# Side chains at the interface of a minibinder and a KARI Rossmann domain protein

The target was a KARI N-terminal Rossmann domain-containing protein from Bacillales.

Target sequence: MMPSKLQVPDYLYGKTIAILGYSSEGKEYARLLREQQIPVVIGLRPVDDTWTEAERDGFEVKTLWEAVESASIIQVW

Starting minibinder sequence: EVNFPPYEVDEYILITRDKKGVVRQFNIIVPNPDIAYDIVREVYLSFRRQGVIVRAFVRIKGKVYEVDLN

Nothing here was measured: every structure and every effect on binding is a computed prediction.

## The binder's first helix and its surroundings

Predicted binding strength for the N32D variant was lower than for the parent, meaning the best design so far, here the starting sequence. The binder's Asn32, in the loop before the first helix, had rested against the target's Trp77. Aspartate lost that contact and placed a negative charge near the target's Glu25. The two side chains are almost the same shape, so repulsion was the likely cause, and a new backbone hydrogen bond from the binder's Asn27 to the target's Ile74 did not compensate. Asn32 was kept.

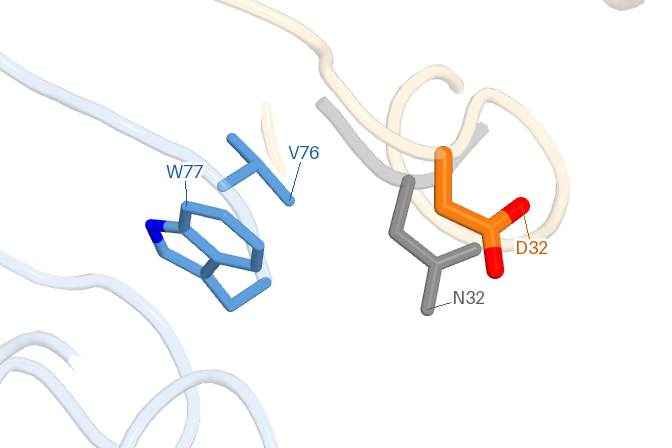
N32D beside the target's Val76 and Trp77, with the old side chain in gray, the new one in orange and target residues in blue. The close-ups each come from a single predicted structure, whose polar contacts are dashed; the text follows the consensus of the predictions, so the two can differ.

V43Q+F47M seemed to diminish predicted affinity sharply. In the parent's helix, Val43 had touched the target's Leu64 and Val68, and Phe47 its Trp65 and Val68. The variant could not be placed reliably on the target, so its contacts were unknown. A polar amide probably suited this hydrophobic patch poorly, and methionine lacked the flat ring that had met Trp65, but the two effects could not be separated. Both edits were dropped.

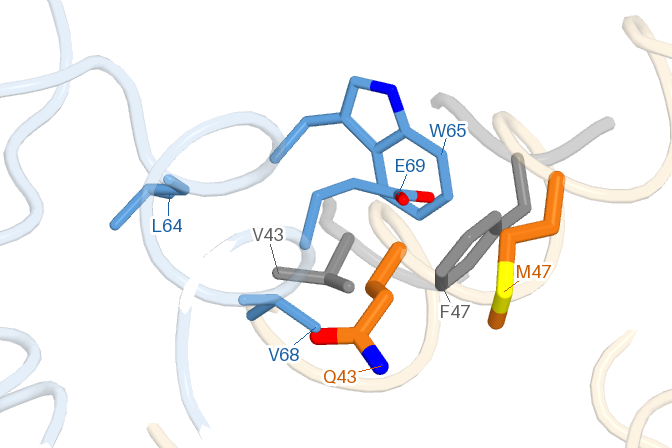
V43Q+F47M with the target's Leu64, Trp65, Val68 and Glu69.

According to the structural model, V43F decreased binding to the target. The ring kept valine's contacts with the target's Leu64 and Val68 and also reached Leu20 and Trp65. However, the binder's Ile39 came away from the target's Leu20 and Val76, and the binder's Glu42 stopped packing against the target's Arg45. The larger side chain apparently won its contacts at its neighbours' expense, and Val43 stayed.

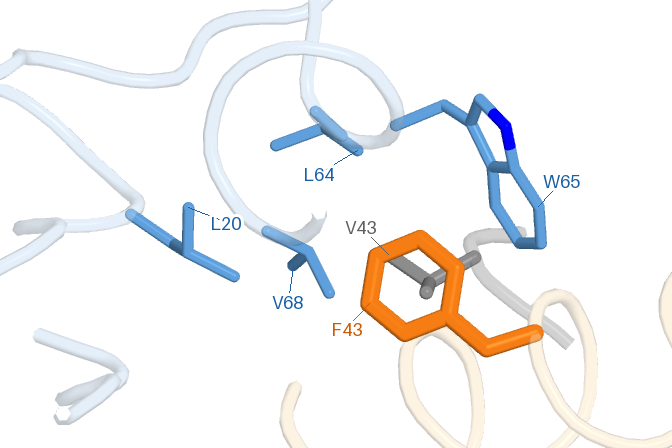
V43F among the target's Leu20, Leu64, Trp65 and Val68.

The binder was next altered by R24S+E42L. Its predicted grip on the target loosened greatly, and no dependable bound arrangement emerged. Arg24, on the binder's second strand, had made a salt bridge with the target's Glu69 and a hydrogen bond to its backbone. Glu42, on the helix, had paired with the target's Arg45 and leaned on Leu64. Removing both charge pairs plausibly explained the loss, though neither edit was tested alone. The parent was retained.

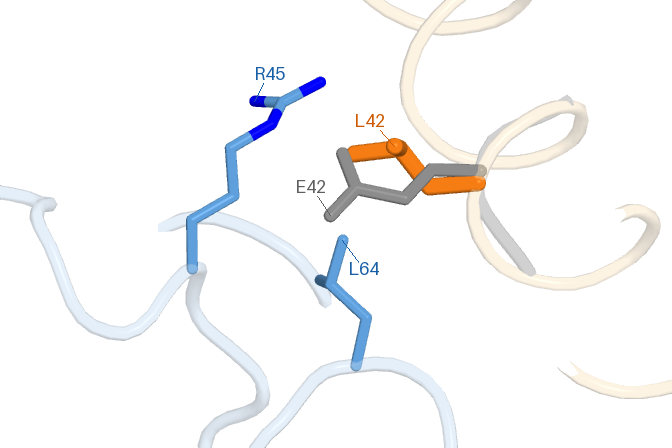
E42L, with the variant laid onto the parent's pose, beside the target's Arg45 and Leu64.

## The binder's second strand

Bearing the F26H substitution, the binder was predicted to bind with about unchanged strength. Its Phe26 had lain against the target's Val68 and Ile74, whereas the smaller, more polar histidine kept only Val68. Contact with Ile74 from this position therefore seemed dispensable. With no clear gain, the edit was not carried forward.

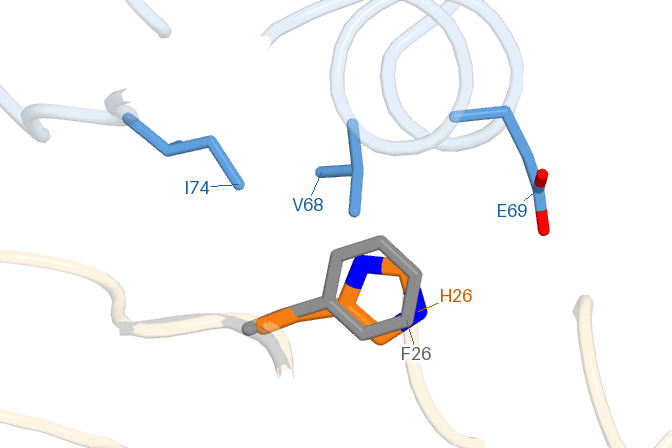
F26H near the target's Val68, Glu69 and Ile74.

Under the F26L variant, interaction with the target was predicted to be disfavoured. Leucine still met the target's Val68 and Ile74, but the binder's Arg24 lost its hydrogen bond to the backbone of the target's Glu69. That indirect change may have mattered, since the contacts at position 26 itself did not explain the decline. Phe26 remained.

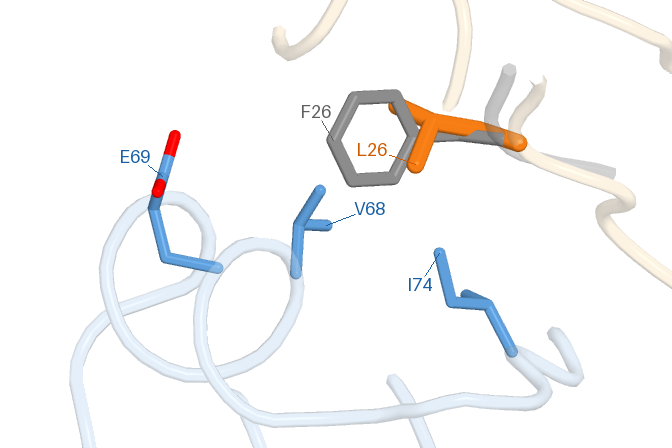
F26L with the target's Val68, Glu69 and Ile74.

Computed binding strength for R24L+I29W was far lower than for the parent, and the complex was too uncertain to interpret. Leucine could not reproduce the polar links from the binder's Arg24 to the target's Glu69. The binder's Ile29 had formed backbone hydrogen bonds with the target's Ile74 and Val76, pairing strand with strand, while touching Gln75. A bulky tryptophan might have disturbed that pairing, but either edit could have been responsible, and neither was kept.

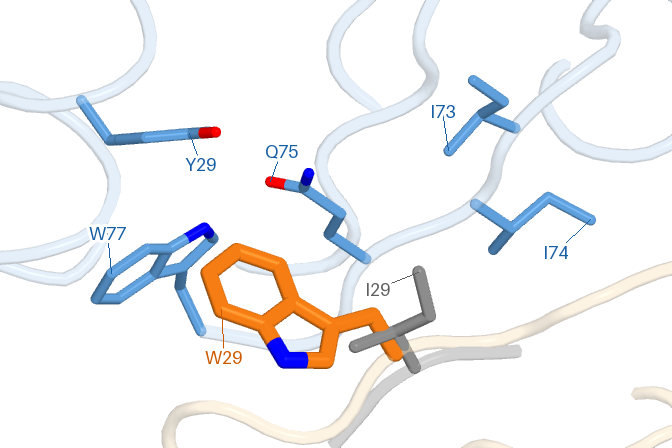
I29W with the target's Tyr29, Ile73, Ile74, Gln75 and Trp77.

## Around the target's Trp65 and Val76

S46Y seemed to leave predicted affinity intact. On the binder's helix, tyrosine lay against the target's Trp65 as serine had, while the binder's Phe47 and Gln50 lost their contacts with that ring. Farther away, the binder's Asn32 gained a hydrogen bond to the target's Glu25. Tyrosine appeared mainly to replace packing that its neighbours had already supplied, and Ser46 was retained.

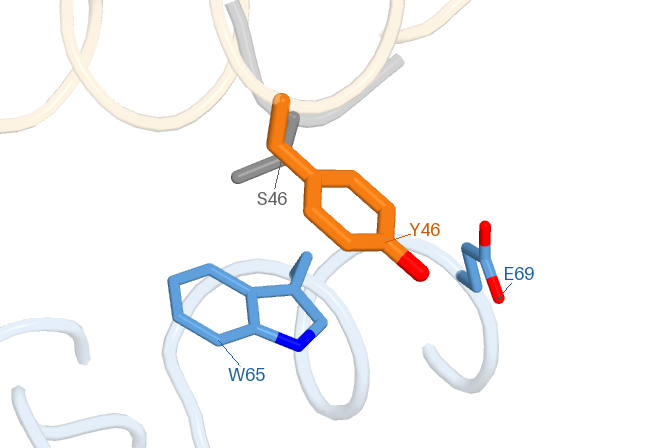
S46Y beside the target's Trp65 and Glu69.

In the structural model, V30Y+V40M greatly decreased binding. The binder's Val30, on the second strand, and Val40, on the helix, had each only grazed the target's Val76. The variant gave no trustworthy complex from which to read new contacts. The larger side chains may have crowded the space between strand and helix, so light contact with the target need not mean room to grow. Both valines stayed.

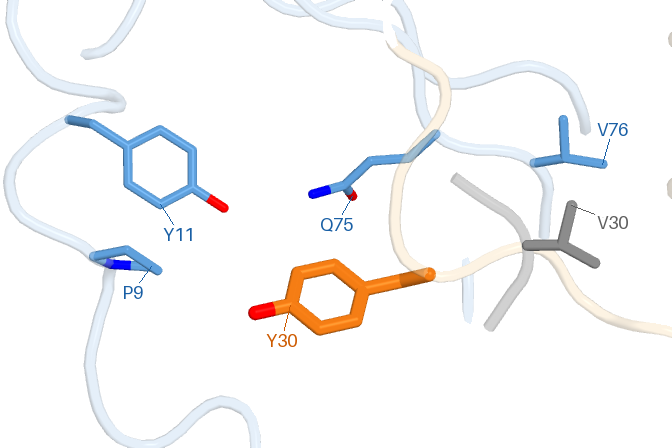
V30Y with the target's Pro9, Tyr11, Gln75 and Val76.

## The paired strands and the adjoining loop

The binder was then altered by F26V. Its modelled grip stayed much as it was. Valine only brushed the target's Val68 and Ile74, where phenylalanine had packed, and the binder's Arg24 moved its hydrogen bonding from the backbone of the target's Glu69 to those of Val68 and Ala71. These replacement bonds, absent with F26L, may have offset the lost packing. The parent was unchanged.

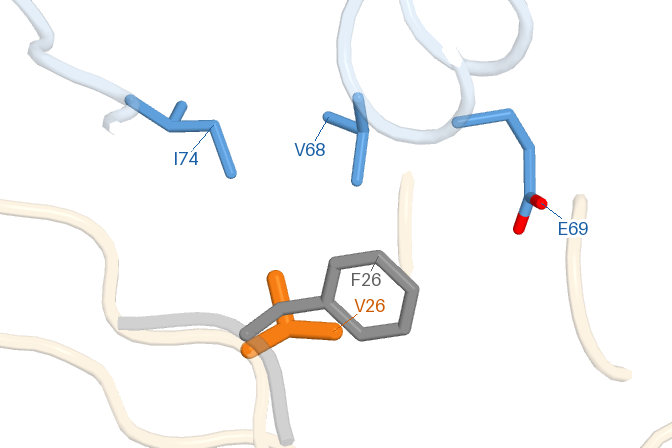
F26V near the target's Val68, Glu69 and Ile74.

Bearing I29E, the binder was predicted to bind the target more strongly. Glutamate preserved the backbone hydrogen bonds with the target's Ile74 and Val76 and the packing against Gln75, and it added a hydrogen bond to Gln75. The binder's Pro31 also gained contact with the target's Val76. Glutamate probably suited the site because its methylene groups could still pack while its carboxylate accepted a hydrogen bond, which isoleucine's side chain cannot do. This variant became the parent.

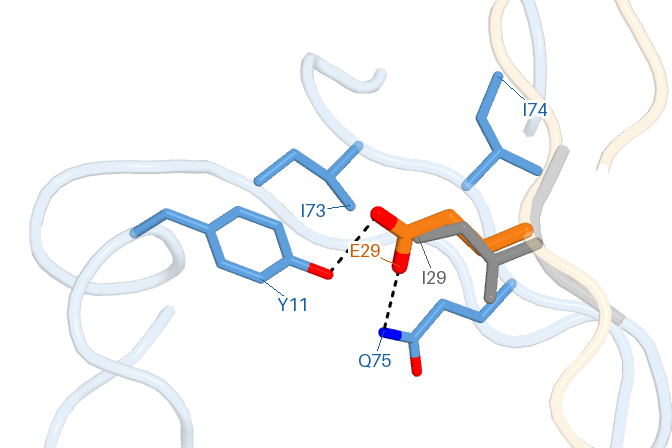
I29E with the target's Tyr11, Ile73, Ile74 and Gln75.

Under F26Y+N27M, the computed interaction was essentially unaffected relative to the new parent. Tyrosine kept the ring contacts with the target's Val68 and Ile74 and added a hydrogen bond to Glu69. Methionine, like the asparagine before it, hardly reached Ile74. Elsewhere, the binder's Ile35 met the target's Val76. A surface hydrogen bond competes with water, which may be why the extra bond brought no clear benefit. Neither edit was adopted.

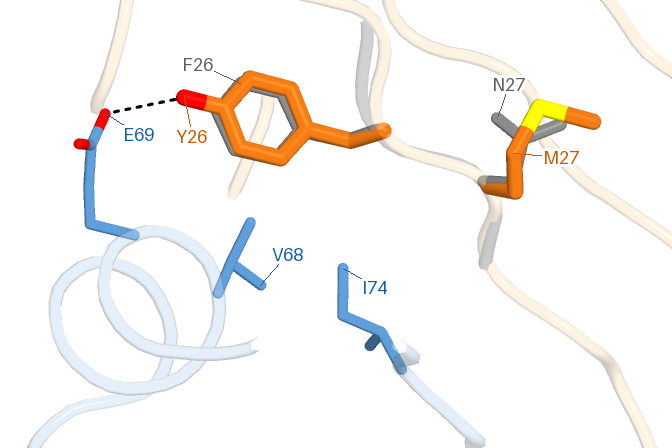
F26Y+N27M beside the target's Val68, Glu69 and Ile74.

Predicted binding strength for P31F was far higher than for the parent. In the loop just after the binder's second strand, Pro31 had touched the target's Gln75, Val76 and Trp77. Phenylalanine packed against Gln75 and Trp77 and made a backbone hydrogen bond with Val76, which the binder's Ile35 now also touched. Proline has no backbone amide hydrogen to donate, so replacing it probably let the strand pairing extend. No other residue was tried here, leaving the shares of backbone and ring unresolved. P31F joined I29E in the parent.

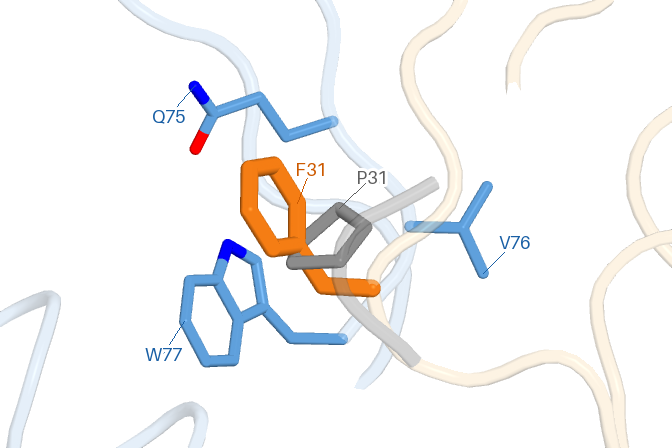
P31F against the target's Gln75, Val76 and Trp77.

F26K seemed to leave modelled affinity where it was. Lysine still packed against the target's Val68 and Ile74, presumably through its long hydrocarbon stem, and it hydrogen bonded to the backbones of Val68 and Ala71. The binder's Phe47 gained contact with the target's Val68, while the binder's Arg24 lost its bond to the backbone of the target's Glu69. Gains and losses apparently balanced, and the edit was set aside.

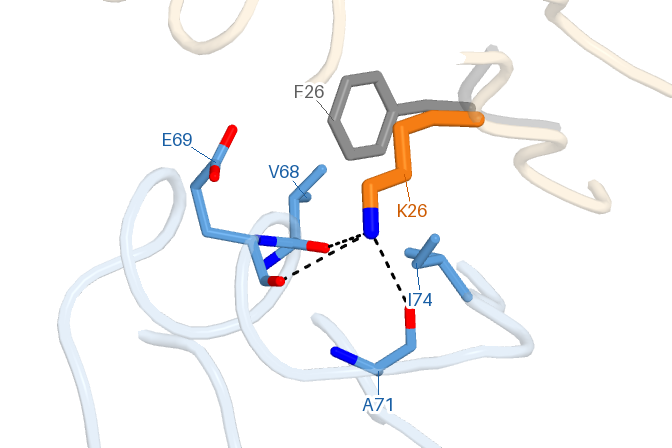
F26K with the target's Val68, Glu69, Ala71 and Ile74.

## The rim of the hydrophobic patch

According to the structural model, F47V left binding about the same. In this parent, the binder's Phe47 had touched the target's Trp65 and Glu69, and valine kept only Trp65. Other binder residues rearranged around that tryptophan: Phe26 reached it, Ser46 left it, and Gln50 traded packing for a hydrogen bond. An aromatic ring thus seemed unnecessary at position 47. This hinted that glutamine had been the greater problem in V43Q+F47M, although methionine was never tested alone. Phe47 stayed.

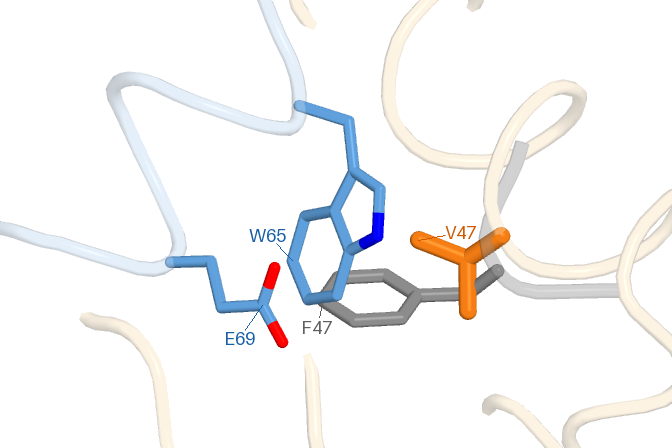
F47V beside the target's Trp65 and Glu69.

The binder was altered by E42D+V52K. Its predicted grip on the target tightened. On the helix, the shorter Asp42 kept the salt bridge with the target's Arg45 and the contact with Leu64, but no longer packed against Arg45. In the loop after the helix, Val52 had made no lasting target contact, whereas Lys52 formed a salt bridge with the target's Glu69.

Elsewhere, the binder's Asp38 gained a backbone hydrogen bond to the target's Arg45, and its Phe26 and Val43 reached the target's Glu69 and Trp65, respectively. Its Glu29 lost a hydrogen bond to the target's Tyr11. Complementary charges beside the hydrophobic patch plausibly helped, but neither edit could be credited alone. Both passed into the parent.

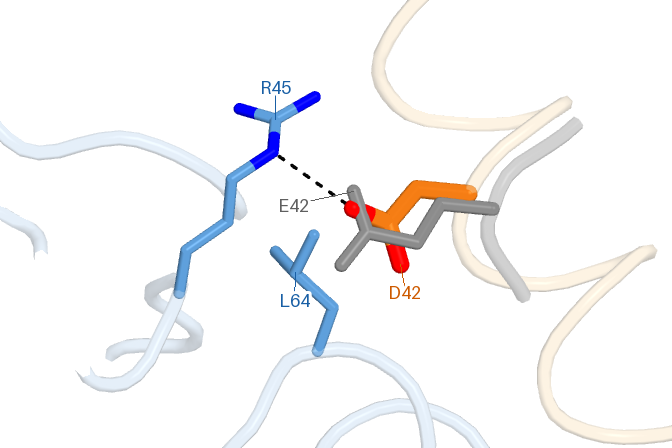
E42D with the target's Arg45 and Leu64.

Bearing F26H+I53T, the binder was expected to bind about as strongly as the parent. Histidine again touched only the target's Val68, giving up phenylalanine's contacts with Glu69 and Ile74. Position 53, on the binder's third strand, had no persistent target contact as either isoleucine or threonine. The result agreed with the earlier tolerance of F26H, and neither edit was kept.

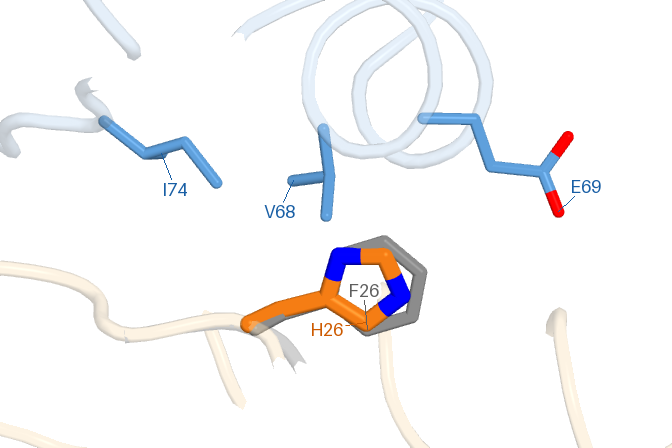
F26H near the target's Val68, Glu69 and Ile74.

## The interface as a whole

The best design overall carried I29E+P31F+E42D+V52K. It was predicted to bind far better than the starting design, and its interface was modelled with confidence.

Final minibinder sequence: EVNFPPYEVDEYILITRDKKGVVRQFNIEVFNPDIAYDIVRDVYLSFRRQGKIVRAFVRIKGKVYEVDLN

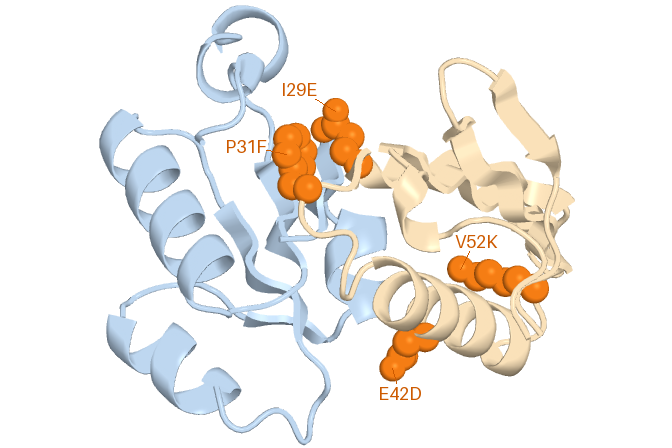
The whole final complex, with the target in pale blue, the binder in pale orange and the side chains that differ from the start as orange spheres.

The predictions favoured a binder strand that paired with the target's backbone at Ile74 and Val76. At binder position 29 they preferred glutamate, which both packed against and hydrogen bonded to the target's Gln75. At position 31 they preferred phenylalanine to proline, offering a free backbone amide and a ring that, in the final complex, lay against the target's Pro3, Gln75 and Trp77. At position 32, near the target's Glu25, neutral asparagine fared better than aspartate.

On the binder's helix, the favoured design covered the target's Leu20, Leu64, Val68 and Val76 with the moderately sized hydrophobic residues Ile39 and Val43. It also matched the nearby charges, with an acid at position 42 for the target's Arg45, and Lys52 and Arg24 for the side chain and backbone of its Glu69. Binder positions 46 and 47 tolerated changes in size, and position 26 accepted aromatic, small and basic residues, though leucine lowered predicted binding.

The predictions argued against a negative charge at binder position 32 and a bulky ring at 43. On the evidence of paired edits only, they also disfavoured a polar residue at 43, enlarging Val30 and Val40 together, and giving up Arg24 along with either losing the acid at 42 or placing tryptophan at 29.